User: How can a helical minibinder grip a surface where exposed hydrophobic side chains sit among charges and polar loops? The target is a response regulator from an unclassified Flavobacterium.

Target: MLKKRSVILLIDDDSVIDFLHKKLLIRAGITDPIITLYNGKTAIDELLKLNNQLNENDTILALLDINMPVLDGWGFLQELAVINSSLKFKLELFIVSSSSNPDDIIKSKSNPYVIDYLNKPLTSENIIKYLL

Starting binder: EEEEEEENEEEEEEEEEEEEEYIRQLLQLLAIVLVLMLEMRAEDDDDEDDEEEFRELQSVYRYLKRKLVKAIRRLAIYRALRAAQ

Predicted starting complex, target first:
Amino acid sequence: MLKKRSVILLIDDDSVIDFLHKKLLIRAGITDPIITLYNGKTAIDELLKLNNQLNENDTILALLDINMPVLDGWGFLQELAVINSSLKFKLELFIVSSSSNPDDIIKSKSNPYVIDYLNKPLTSENIIKYLL
Amino acid sequence: EEEEEEENEEEEEEEEEEEEEYIRQLLQLLAIVLVLMLEMRAEDDDDEDDEEEFRELQSVYRYLKRKLVKAIRRLAIYRALRAAQ
Repeated sequence: MLKKRSVILLIDDDSVIDFLHKKLLIRAGITDPIITLYNGKTAIDELLKLNNQLNENDTILALLDINMPVLDGWGFLQELAVINSSLKFKLELFIVSSSSNPDDIIKSKSNPYVIDYLNKPLTSENIIKYLL
Repeated sequence: EEEEEEENEEEEEEEEEEEEEYIRQLLQLLAIVLVLMLEMRAEDDDDEDDEEEFRELQSVYRYLKRKLVKAIRRLAIYRALRAAQ
């Protein structure tokens, strides 16, 4: 039985990545709603919107890209730290990014809100192992 | 003048490495699209929604292929510039 979440957030400015990751998640058996967001600011706004609708029994899975316009993934994490105490739901957050910079991997794994760092693009194996 | 040449070489090397990495990412994405398309073809399915999904995958495939061709051309240019130094 797959883990049920109230919503899955794909936070990546690359629409092709969002499209393919959505297809892979659905192929793996995900039936939860999937929302795509194209920058960190819109993503923070969506978390606040969902906070009005959800409660402590709800879980959100978020797949966060680092490099995005307006507010990047690091900026999103900074804003998340500011609002986290007001969020009612449980947030499961992974960074999904290209892994050419070892400093980004270290920074990701040391962030208290990040469960883990996954390489982009996601594979069926990573989806099954970490996200289901 | 010699410092400018060294900075230009360093920038060109970084451009080449970034382009190589981008090409690897494009190849991975194309492989994902191809697997999805092949799996849909293997399903003997009467569903018209599958035909629209297949056309979406074809559109993504053509887009990624165009990006790949341009990236390979850029990589060839970066390599030619470094060889001229």

Expert: It must cover the greasy patch while accommodating the polar rim. Binder helix 1 starts against target I17, L20, L24, R27, S100 and P121, and helix 2 against target V16, F19 and K23. All structures and outcomes here are computed, not measured. Each mutant is compared with the parent sequence, the best binder so far.

User: Is E21Y+E39T predicted to bind less well than the parent sequence?

Expert: Yes, far weaker binding is predicted. In helix 1, E21 hydrogen-bonds to target S100 and E39 forms a salt bridge with target R27. The mutant lacks both carboxylates and cannot be placed reliably, so either edit could be responsible.

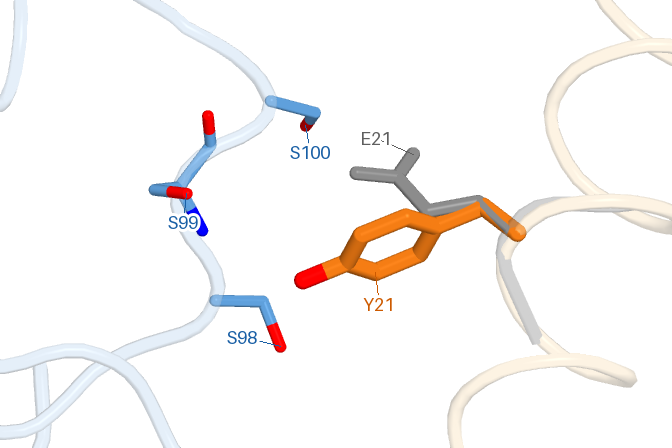
E21Y overlaid on the parent pose near target S98, S99 and S100, with the old side chain gray, the new orange and target residues blue. Here and below, any dashes link polar atoms that lie close in one sampled model; the text follows the consensus of the predictions, so the two can differ.

User: Is I32M+E53R expected to increase affinity?

Expert: No, a large decrease is expected, with no dependable pose. I32 normally rests against target L24 and P121, while E53 in helix 2 pairs with target K23. Arginine facing that lysine could be repulsive.

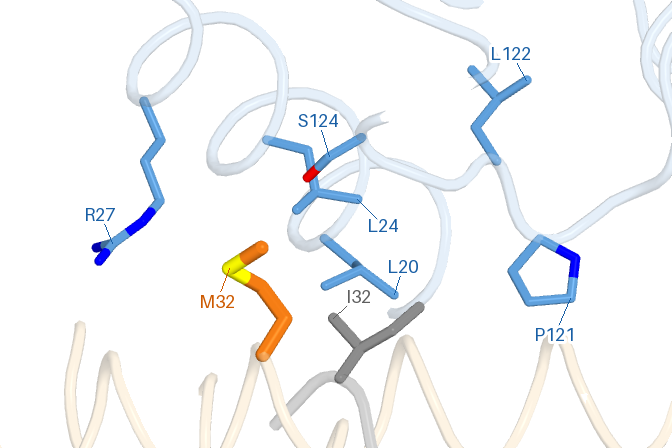
I32M near target L20, L24 and P121.

User: How would you classify I32V+E39N?

Expert: Affinity-reducing, by prediction. The shorter valine keeps target L24 but loses P121. Asparagine touches target R27 without a salt bridge, and E21's hydrogen bond to target S100 also disappears.

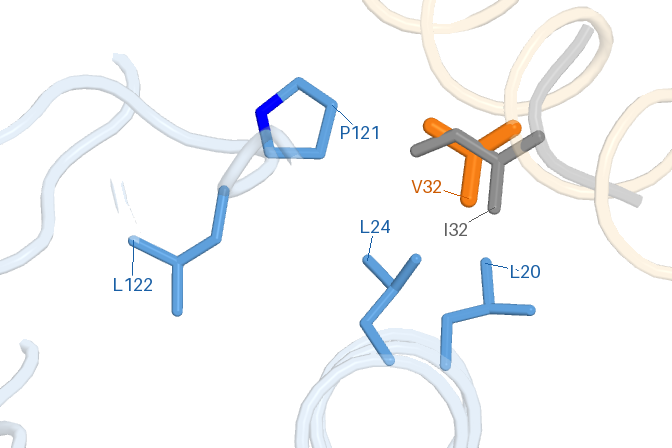
I32V near target L24 and P121.

User: How does L36I+E56Q affect the thermodynamic favourability of binding?

Expert: It goes down in the model. L36 in helix 1 only grazes target L20, K23 and R27, whereas isoleucine leans on R27. Position 56 in helix 2 keeps target F19. The binder sits differently, and these contacts don't explain the decline.

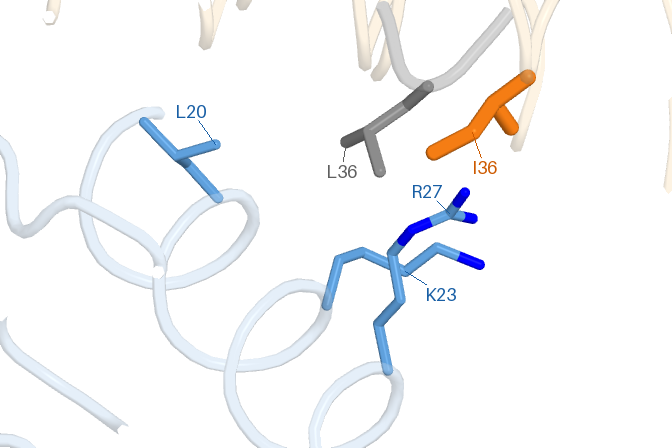
L36I near target L20, K23 and R27.

User: Does I32F+Y63N lose predicted affinity?

Expert: Yes, a large loss is predicted, and the placement is uncertain. Phenylalanine may crowd target L24 and P121, while asparagine removes the helix 2 ring that covers target V16.

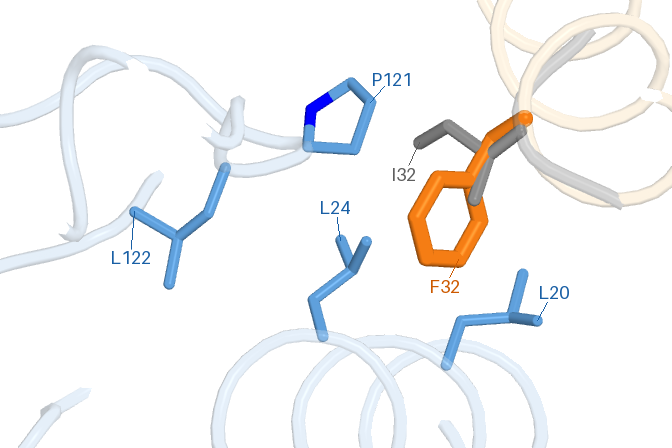
I32F overlaid on the parent pose near target L24 and P121.

User: Give me a call on Q28Y+Y63F: keep, cut or indifferent?

Expert: Cut; predicted binding worsens sharply, and no convincing complex forms. A bulky ring replaces Q28, which lies against target P121 from helix 1. Position 63, beside target V16, loses only its hydroxyl. Either edit might matter.

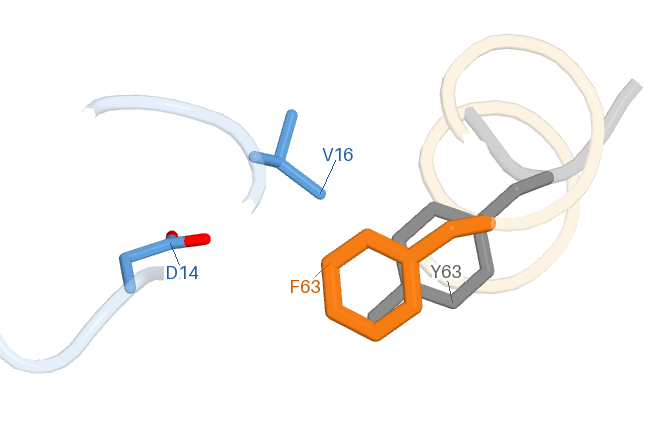
Y63F near target D14 and V16.

User: Is weaker binding expected from E17A+E39L?

Expert: Yes, much weaker binding is expected, without a trustworthy pose. Binder E17 has no steady target contact, so suspicion falls on leucine's inability to pair with the charge of target R27.

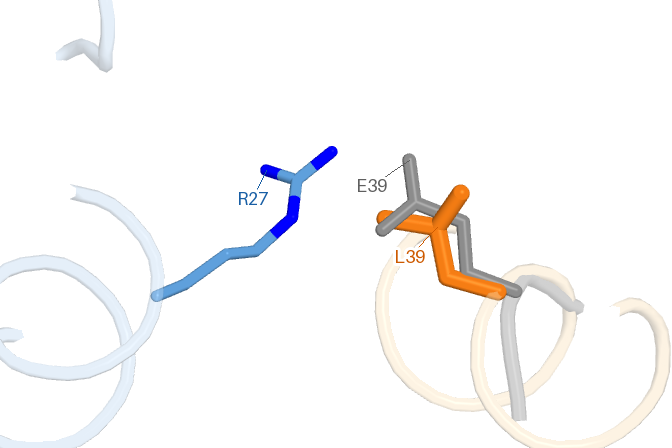
E39L overlaid on the parent pose near target R27.

User: Is L36R+E53A predicted to increase affinity?

Expert: No, a steep decrease is expected, and the pose is unresolved. Arginine adds positive charge near target K23 and R27 while alanine removes K23's acidic partner, plausibly a poor electrostatic match.

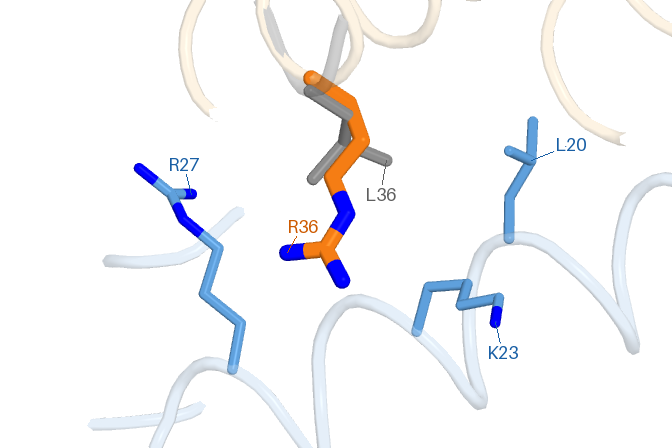
L36R overlaid on the parent pose near target L20, K23 and R27.

User: How would you classify Q25M+V33A?

Expert: Affinity-enhancing in the prediction, so this becomes the parent sequence. In helix 1, Q25 brushes target I17, S98 and K120; methionine brushes S98, K120 and P121. Alanine touches target L20 more lightly than valine, but binder I32 and V60 now reach it. The smaller residue may let both helices settle closer, though neither edit is isolated.

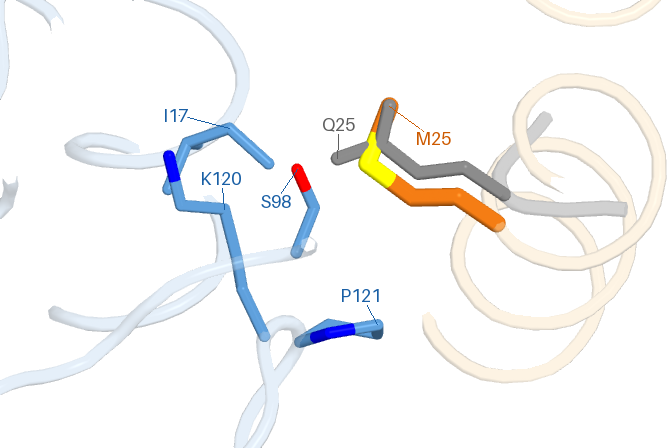
Q25M near target I17, S98, K120 and P121.

User: What does Q28R+E39M do to the favourability of binding?

Expert: It falls in the model. Arginine keeps target P121, and binder M25 gains firmer contact with target K120. Methionine at 39 touches target R27 but cannot form the salt bridge, a likely cost.

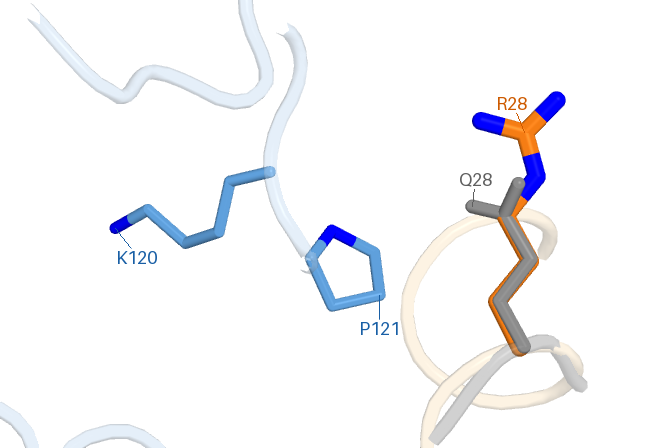
Q28R near target K120 and P121.

User: Does E21I+L57Y lose predicted affinity?

Expert: No, predicted affinity is roughly preserved, and the parent sequence stays. Isoleucine trades the hydrogen bond to target S100 for simple contact. In helix 2, tyrosine keeps leucine's contact with target F19 and adds K23, against which binder E53 stops packing. Binder M25 meets target K120 more firmly. Gains and losses may cancel.

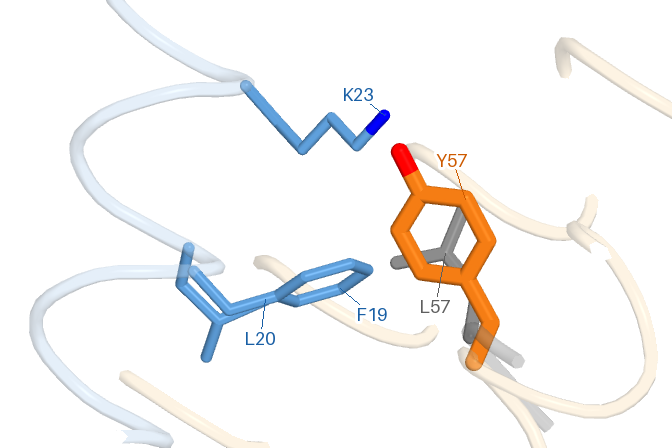
L57Y near target F19, L20 and K23.

User: Your call on E21S+E51K?

Expert: Indifferent; predicted binding is about flat, so neither edit carries forward. Serine loses the link to target S100, suggesting that this hydrogen bond is dispensable here. Position 51 in helix 2 has no steady target contact with either charge.

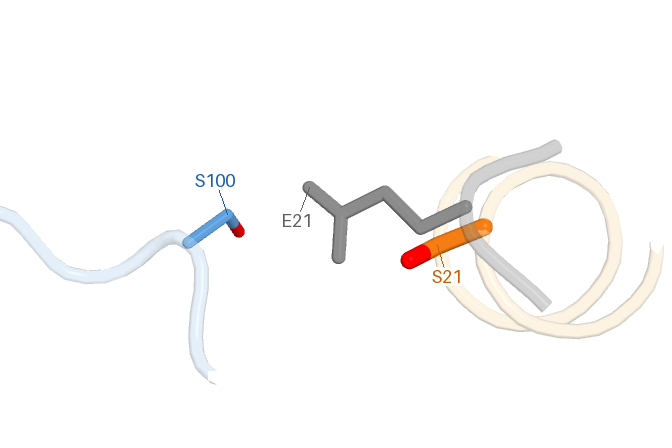
E21S near target S100.

User: Is Q28P+E56S expected to bind less well?

Expert: Yes, weaker binding is predicted. Proline still meets target P121 but lacks a backbone NH and may distort helix 1. Serine only skims target F19, which glutamate lies against. Binder M25's firmer contact with target S98 apparently cannot compensate.

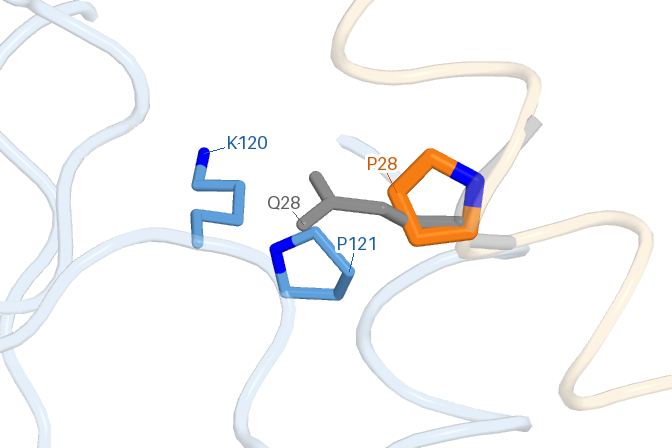
Q28P near target K120 and P121.

User: Is E43G+V60Y expected to raise affinity?

Expert: No, a decrease is expected. Binder loop position 43 has no steady target contact either way. V60 in helix 2 touches target F19 and L20; tyrosine keeps F19 but swaps L20 for V16, perhaps because it is too large to nestle in.

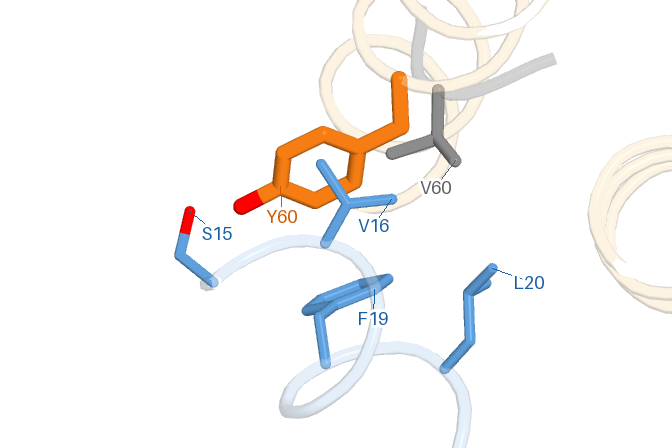
V60Y near target V16, F19 and L20.

User: How would you classify L36F+V60A?

Expert: Affinity-enhancing by prediction, making this the parent sequence. Leucine touches target K23, whereas phenylalanine spans K23, L24 and R27, its ring suiting their nonpolar carbons. Alanine keeps target F19 but releases L20. Binder E21 gains contact with target S99 and S100, including a hydrogen bond to S100's backbone, while binder I32 and E39 stop packing against target L20 and R27, respectively. The large and small replacements may complement each other.

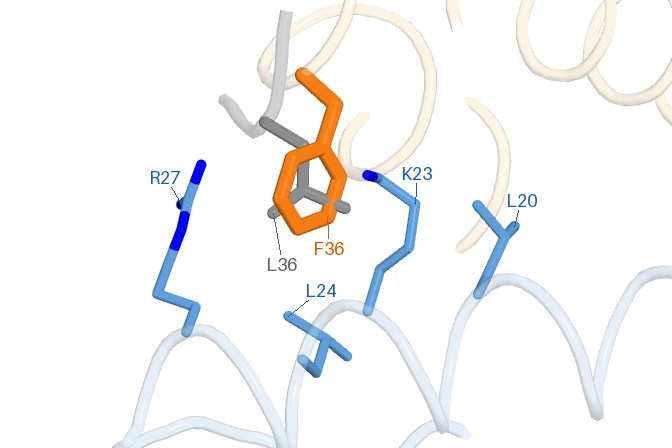
L36F near target K23, L24 and R27.

User: How does L38G+E56H affect the favourability of binding?

Expert: It is essentially unaffected in the model, so the parent sequence stands. Position 38 in helix 1 has no steady target contact before or after. Histidine keeps target F19, suggesting that this contact needs no negative charge. Binder A33 loses its contact with target L20.

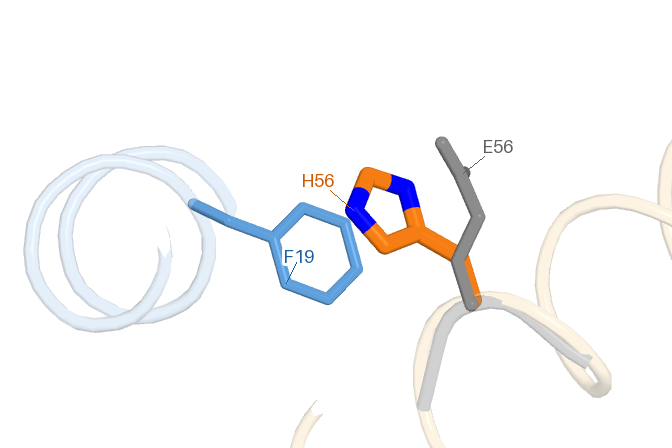
E56H near target F19.

User: Does E21L+E53V lose predicted affinity?

Expert: Yes, a large loss is predicted, with no reliable placement. Leucine cannot make E21's hydrogen bonds to target S100, and valine cannot form a salt bridge with target K23. Earlier mutants with isoleucine or serine at 21 hold level, though the one with tyrosine does not, whereas every mutant lacking E53 fares badly. That points tentatively to E53V.

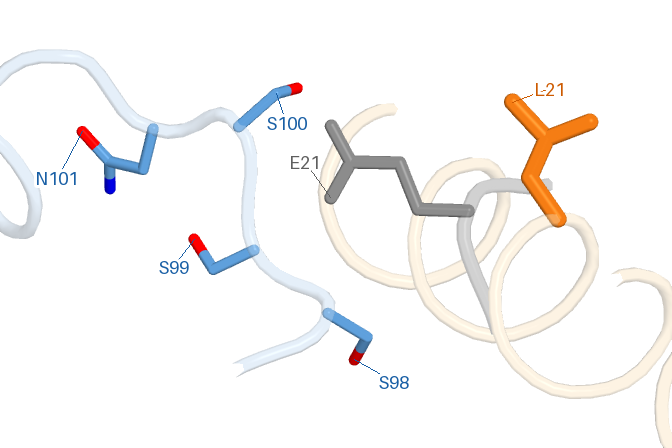
E21L overlaid on the parent pose near target S99 and S100.

User: Which design is best overall?

Expert: Q25M+V33A+L36F+V60A, with a confidently modelled interface and far better predicted binding than the start.

Final binder: EEEEEEENEEEEEEEEEEEEEYIRMLLQLLAIALVFMLEMRAEDDDDEDDEEEFRELQSAYRYLKRKLVKAIRRLAIYRALRAAQ

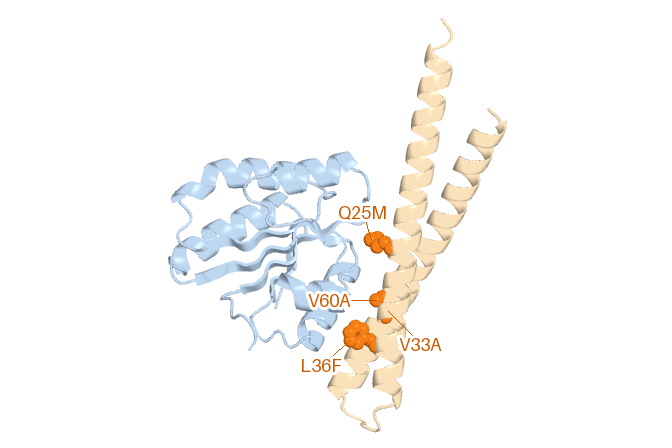
The final complex, with the target pale blue, the binder pale orange and side chains that differ from the start as orange spheres.

User: What does this target want from a binder?

Expert: The predictions favor a closely fitted hydrophobic core. On helix 1, M25, L29 and I32 cover target I17, L20, L24 and P121, with Q28 also against P121, and aromatic F36 spans target K23, L24 and R27. Small alanines suit binder positions 33 and 60, facing target L20 and F19. On helix 2, E56 and L57 flank target F19, while Y63 and L64 cover target V16, with Y63 hydrogen-bonding to target D14.

At the rim, they favor acidic E39 and E53 opposite target R27 and K23. Binder E21 hydrogen-bonds to target S100 but appears more replaceable. They disfavor removing either salt bridge, positive charge at 36 or 53, bulk at 60, and the tested replacements of Q28, I32 and Y63. Because all edits come in pairs, each single-position preference remains an inference.